The surface we are looking at is a patch of strands and loops on the ribosome maturation factor RimM from Bacillota, with a short helix at one edge. Covering it is a helical minibinder of 84 residues. Every structure and binding outcome here is a computational estimate, and none has been measured.

Here is the target: MKLPYIEAGEIVTTHGVRGEVKVLSWLDSPEMLCEFDRCRISGREYVMDAVRVQKTCNLVKLRGVDTMEDAQKLRGKTVELYREDISDELIFASELVDMEVFADGACIGKIKEVLDYPGNSVYVVQGEREYLIPAVKEFILSTDLEKNQMQVKLLKGMASDED

And here is the starting binder: QGPNDPDNPENLKYLRVMADLLKEMAEIARDNKKLVKEAEKEIKVADKLLELGEKATKAEKAEFPKAIAKIKDVIEKIAEALSQ

Predicted starting complex, target first:
Amino acid sequence: MKLPYIEAGEIVTTHGVRGEVKVLSWLDSPEMLCEFDRCRISGREYVMDAVRVQKTCNLVKLRGVDTMEDAQKLRGKTVELYREDISDELIFASELVDMEVFADGACIGKIKEVLDYPGNSVYVVQGEREYLIPAVKEFILSTDLEKNQMQVKLLKGMASDED
Amino acid sequence: QGPNDPDNPENLKYLRVMADLLKEMAEIARDNKKLVKEAEKEIKVADKLLELGEKATKAEKAEFPKAIAKIKDVIEKIAEALSQ
Repeated sequence: MKLPYIEAGEIVTTHGVRGEVKVLSWLDSPEMLCEFDRCRISGREYVMDAVRVQKTCNLVKLRGVDTMEDAQKLRGKTVELYREDISDELIFASELVDMEVFADGACIGKIKEVLDYPGNSVYVVQGEREYLIPAVKEFILSTDLEKNQMQVKLLKGMASDED
Repeated sequence: QGPNDPDNPENLKYLRVMADLLKEMAEIARDNKKLVKEAEKEIKVADKLLELGEKATKAEKAEFPKAIAKIKDVIEKIAEALSQ
């Protein structure tokens, strides 16, 4: 289901004495966060006055967070992006969880989990049986975030025998 | 625990399912000798790891997610070939 907010990272520590925070990126790359002007933390909007990359993290200057003491209050919190700021063409794994999955017009269950191998995702679908469906074009026929539905091509070998 | 975590207890199940799927796809693509040979290679690796099962050492368990990833690569190649 299309989410109003996308989790982008976690504030792991403060940076310097002027209010910067260090964010461990949960996006495909930390460079992606640099493309946005605002974020959401604990339900509150912040303007990101500066965003830069440091290895797997971002160093972020939030407007109104000006001291190390201010930044310290944000440690451990999740940084979210507004879904409306992100292209509709992108689909996030968090938006797939609980999506209904159909094969040949029959619901075979819901996405329980997205397994992220490097460059290769696999969808775990739980219904009466459990299926592991590789996220490739031949098997994933359509994904509809508005209807919260996915159409797939099902092969016998996708079923888990250990249920 | 993700699929790349060698300590994930589900890796044995994931490898078994992915290997079985690759076997089915290799049969569908049996006229493509190159892809069948690639599939047979990864199936053989998977079968050896599955024989170890729960008794695999920590070093051997680290091979489970690698084998899963390689199987996924061959599945993708077969799927692409079948869509042409």

The binder's first helix lies across target L115, V122 and L132 and reaches L155 and G157. Its third helix runs from target Y117 past N120 and P134 to E138. We compare each mutant with the current lead, the best design so far, which at first is the starting binder.

## Mutant 1: M18→I/L21→S

Introducing M18→I/L21→S is predicted to lower binding sharply. In the lead's first helix, M18 rests on target V122, and L21 nestles among target P134, L155, G157 and M158. The mutant has no reliable placement on the target. Serine is probably too small and polar for that greasy site, though we cannot separate the two swaps.

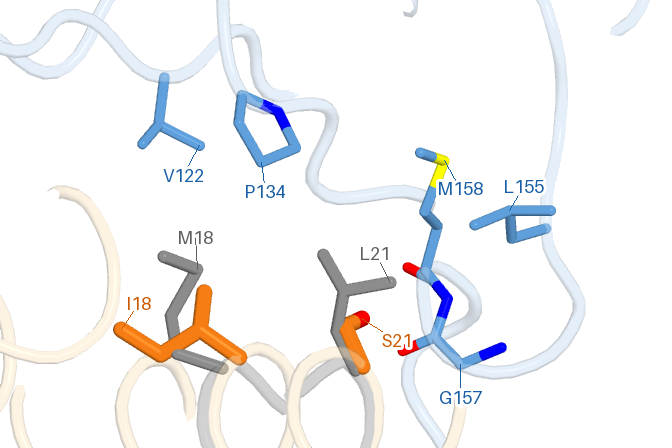
M18→I/L21→S laid onto the lead's pose near target V122, P134, L155 and M158, with old side chains gray, new ones orange and target residues blue. These views use one predicted model apiece and draw its polar contacts as dashes; the text goes by what most predictions agree on, which may be fewer bonds.

## Mutant 2: E24→K/I28→V

Computed against the current lead, E24→K/I28→V comes out about flat for binding. Binder E24 hydrogen-bonds to the backbone of target G157, whereas lysine simply leans on that residue, and binder V28 now grazes target K156. The binder shifts, gaining contacts around target Y117 and P118 while losing others at L115, E130 and L132. These may cancel out, and we keep the lead.

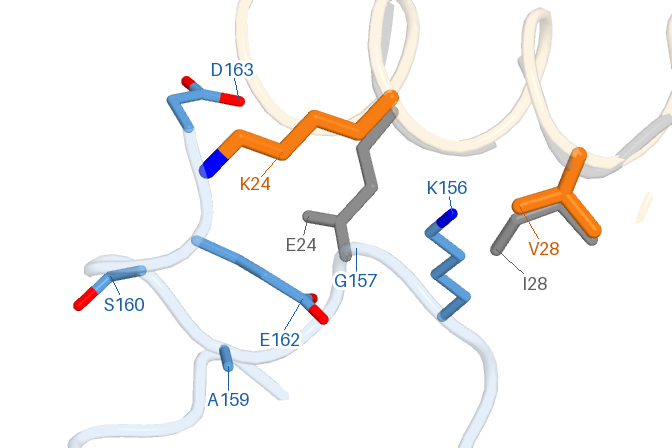
E24→K/I28→V near target K156 and G157, with the old binder laid onto the new pose.

## Mutant 3: Y14→D

Mutant Y14→D, modelled against the target, shows a large loss in affinity. The binder's tyrosine lies on two target leucines, L115 and L132, and with aspartate no convincing complex forms. A short, charged side chain is presumably a poor cover for those leucines, and this lead seems to depend on covering them.

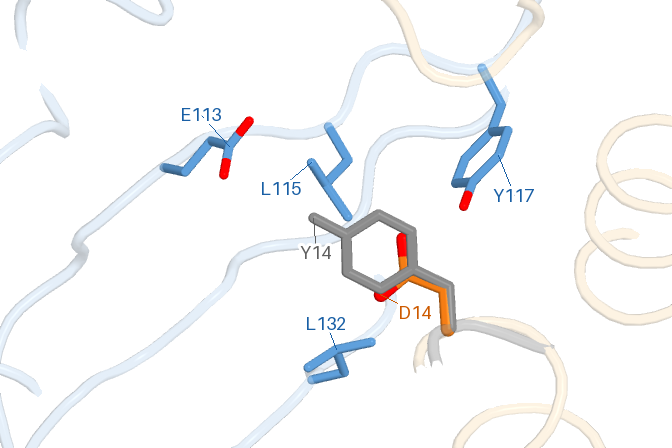
Y14→D laid onto the lead's pose beside target L115 and L132.

## Mutant 4: I68→V

When I68→V is introduced, the predicted complex is weaker. I68, in the binder's third helix, sits against the ring of target Y117. Valine is one carbon smaller and may reach the ring less well, but the mutant's position is too uncertain to confirm that.

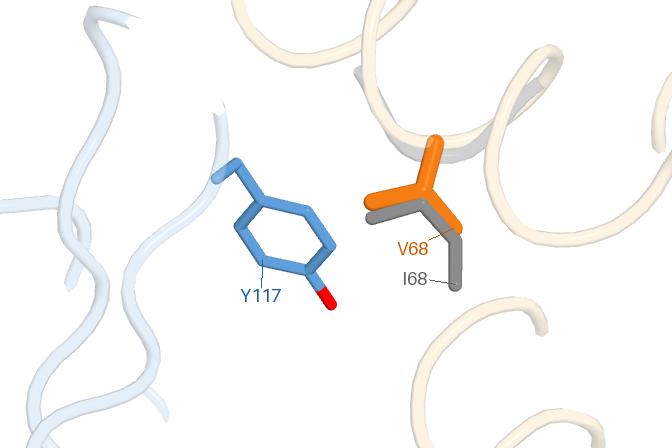
I68→V laid onto the lead's pose beside target Y117.

## Mutant 5: Y14→K/E24→A

According to the prediction, Y14→K/E24→A makes the binder far worse at holding the target, with no dependable bound structure. Lysine replaces the ring over target L115 and L132 with a flexible, charged chain, and alanine cannot supply the side-chain hydrogen bond to target G157. Either loss could contribute.

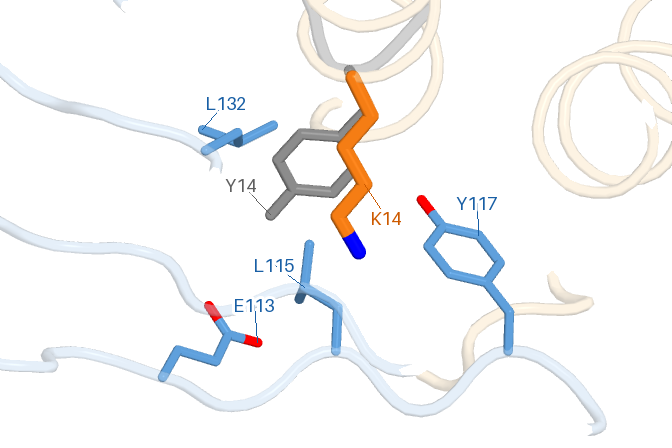
Y14→K laid onto the lead's pose near target E113, L115 and L132.

## Mutant 6: E24→D/S83→T

Introducing E24→D/S83→T is expected to lower binding. Binder E24 reaches the backbone of target G157, while S83, at the end of the third helix, only brushes target E138. The mutant's contacts are unresolved. Aspartate keeps the charge but may be too short for the hydrogen bond, although threonine could share the blame.

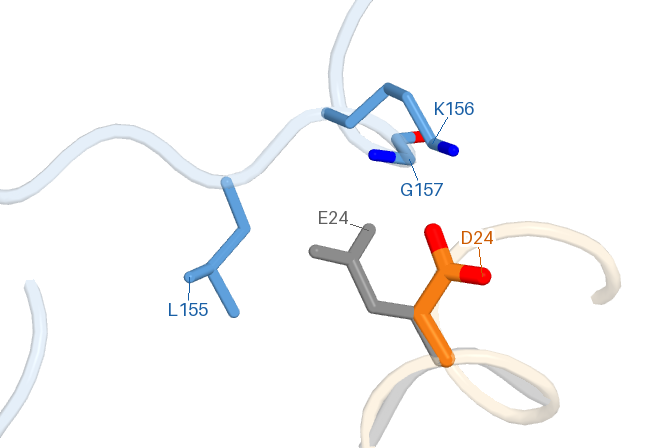
E24→D laid onto the lead's pose beside target L155, K156 and G157.

## Mutant 7: E24→I

For E24→I, the computed outcome against the current lead is negative for binding, and no clear docking emerges. Isoleucine's side chain cannot hydrogen-bond to target G157. Lysine also gives up that bond, yet is tolerated alongside I28→V in a shifted pose, so perhaps this spot suits a long side chain with a polar tip.

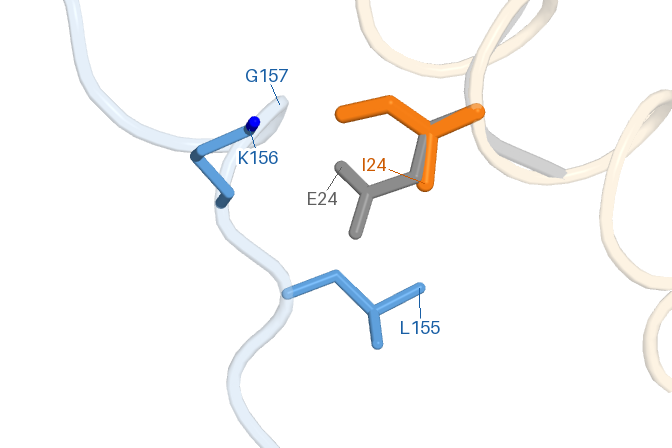
E24→I laid onto the lead's pose beside target L155, K156 and G157.

## Mutant 8: P3→Q/N4→H

Mutant P3→Q/N4→H shows essentially no change in predicted affinity. In the binder's opening loop, P3 touches target L115 and Y117, whereas glutamine only skims target D116. Histidine next door settles against target Y117, possibly making up the difference. We carry neither swap forward.

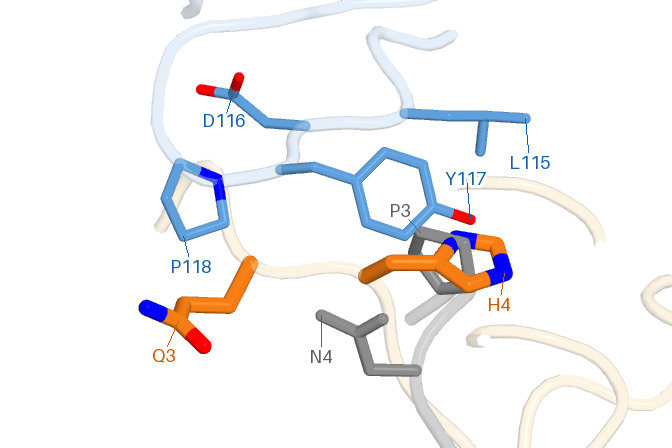
P3→Q/N4→H beside target L115, D116, Y117 and P118.

## Mutant 9: K13→E

When K13→E goes in, the modelled complex is weaker. K13, in the binder's first helix, forms a salt bridge with target E130. We have no trustworthy placement for the mutant, but reversing the charge would plausibly turn attraction into repulsion.

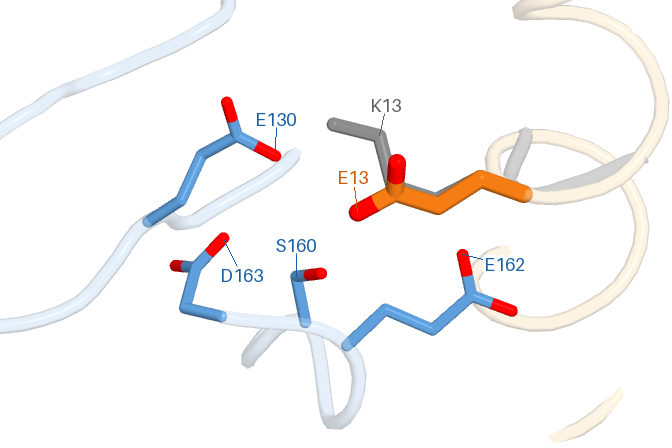
K13→E laid onto the lead's pose near target E130, S160, E162 and D163.

## Mutant 10: P3→I/R16→K

According to the prediction, P3→I/R16→K makes the binder better at holding the target, and this becomes the current lead. Binder position 3 trades proline's contacts with target L115 and Y117 for isoleucine's with D116. Neither residue at binder position 16 keeps steady contact, and binder K72 loses its hydrogen bond to target N120. The contacts alone do not explain the gain.

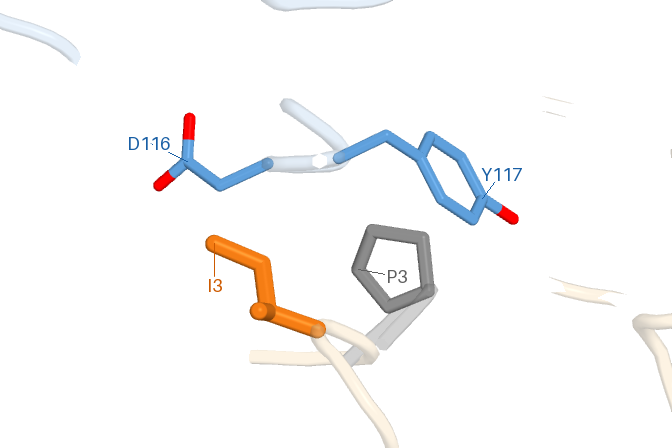
P3→I beside target D116 and Y117, with the old binder laid onto the new pose.

## Mutant 11: I3→P/E38→M

Introducing I3→P/E38→M is predicted to lower binding. The restored proline touches target L115 and Y117 as well as D116. Position 38, on the binder's second helix, has no lasting target contact before or after. That points toward proline, but this pair cannot settle it.

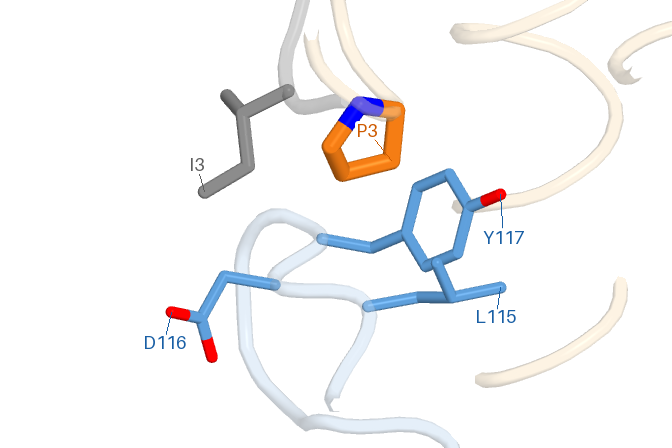
I3→P beside target L115, D116 and Y117, with the old binder laid onto the new pose.

## Mutant 12: I3→P

Computed against the current lead, I3→P alone is negative for binding. Binder K16 stays in place, so this isolates a benefit from isoleucine. Proline again touches more target residues, but binder E24 loses its contact and backbone hydrogen bond with target K156. Perhaps the rigid proline constrains the loop and alters how the binder sits.

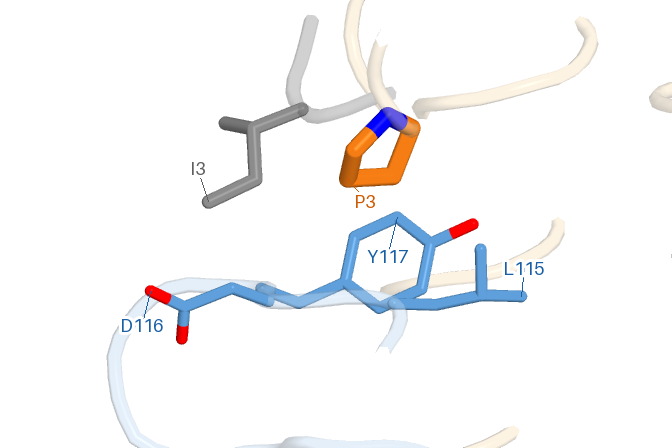
I3→P beside target L115, D116 and Y117.

## Mutant 13: I68→M/S83→R

Mutant I68→M/S83→R shows a large loss in computed affinity and finds no well-defined bound position. Methionine may fit target Y117 less snugly than the branched isoleucine. Arginine could in principle pair with target E138, which serine hardly reaches, but it also adds bulk. We cannot tell which swap costs more.

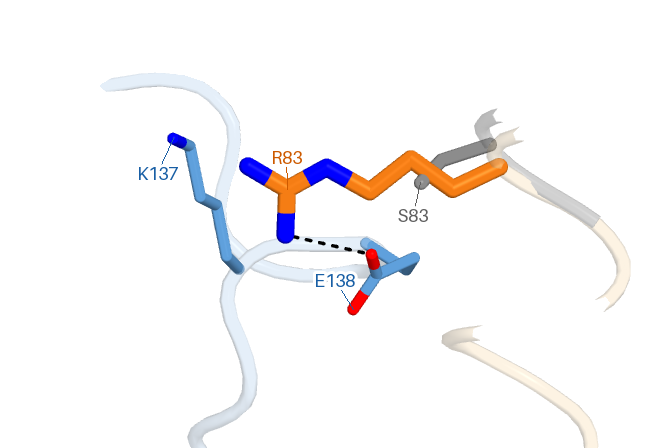
S83→R beside target K137 and E138.

## Mutant 14: S83→A

When S83→A is introduced, the predicted complex is weaker. Both side chains only graze target E138, so local contacts explain little. Elsewhere, binder I3 loses touch with target D116, which may reflect a subtle change in seating.

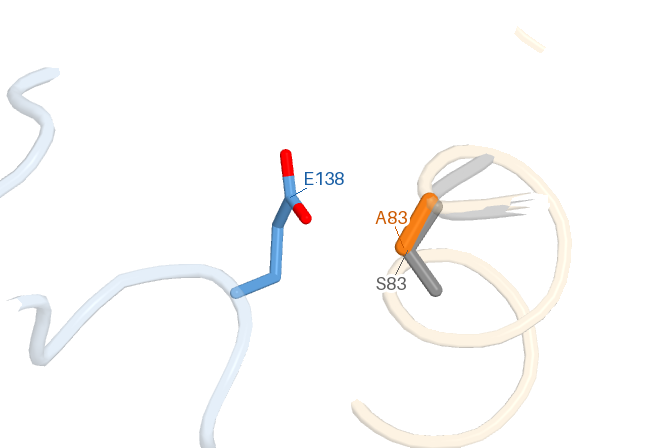
S83→A beside target E138.

## Mutant 15: K72→L

According to the prediction, K72→L makes the binder far better at holding the target, and it becomes the current lead. In the binder's third helix, lysine lies along target N120, S121 and V122. Leucine keeps N120 and V122 and also reaches target Y117 and P134. The likely reason for the gain is that leucine fills a largely hydrophobic site without the cost of burying a charge.

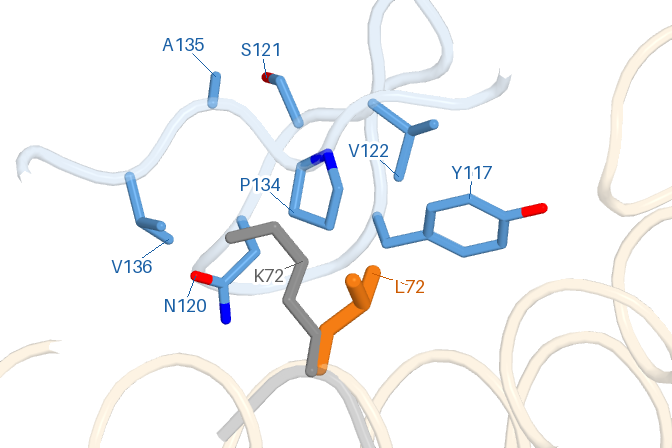
K72→L among target Y117, N120, S121, V122 and P134.

## Mutant 16: Y14→D

Introducing Y14→D into this lead is predicted to leave binding about intact. Aspartate keeps contact with target L132 but loses L115, and binder D73 loses its hydrogen bond to target N120. Remember how costly this swap is in the starting binder. The intervening swaps, perhaps chiefly K72→L, seem to anchor the interface enough to absorb it. The lead keeps its tyrosine.

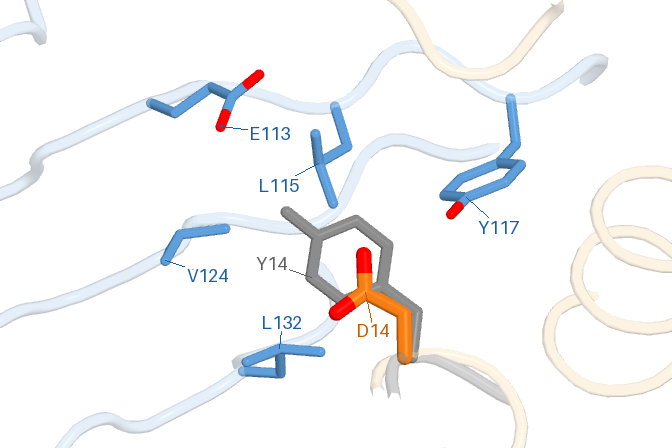
Y14→D near target L115, V124 and L132.

## Mutant 17: E76→N

Computed against the current lead, E76→N is about flat for binding. Both side chains rest on target V136 from the binder's third helix, suggesting that this contact does not need the charge. The lead stays as it is.

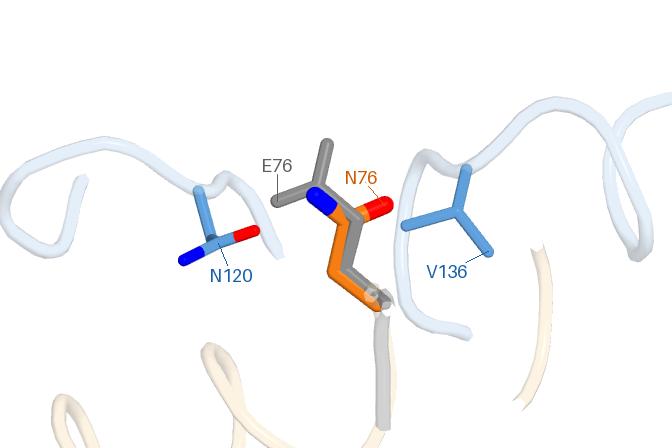
E76→N near target N120 and V136.

## What this surface asks for

The best design overall is mutant 15, which carries P3→I/R16→K/K72→L and is predicted to bind far better than the start, with a confidently modelled interface.

Here is its sequence: QGINDPDNPENLKYLKVMADLLKEMAEIARDNKKLVKEAEKEIKVADKLLELGEKATKAEKAEFPKAIAKILDVIEKIAEALSQ

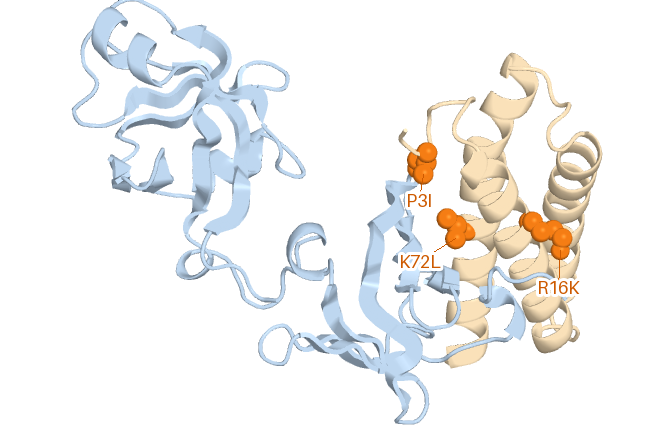
The whole final complex, with the target pale blue, the binder pale orange and side chains that differ from the start as orange spheres.

So what do the predictions favor? First, they favor a hydrophobic center: leucine at binder position 72 against target Y117, V122 and P134, and isoleucine at 68 against target Y117. Binder L21, against target P134, L155 and M158, probably belongs here too, though it is only changed together with M18. Binder Y14 covers target L115 and L132, and matters much more in the starting design than in the final one. In the binder's opening loop, isoleucine is preferred to proline at position 3.

Around that center, the predictions favor polar binder residues: lysine at 13 facing target E130, a long side chain such as glutamate at 24 reaching target G157, and serine over alanine at 83. They argue against putting an acid opposite target E130, shrinking the central hydrophobic side chains, or leaving a lysine where leucine can fill the site.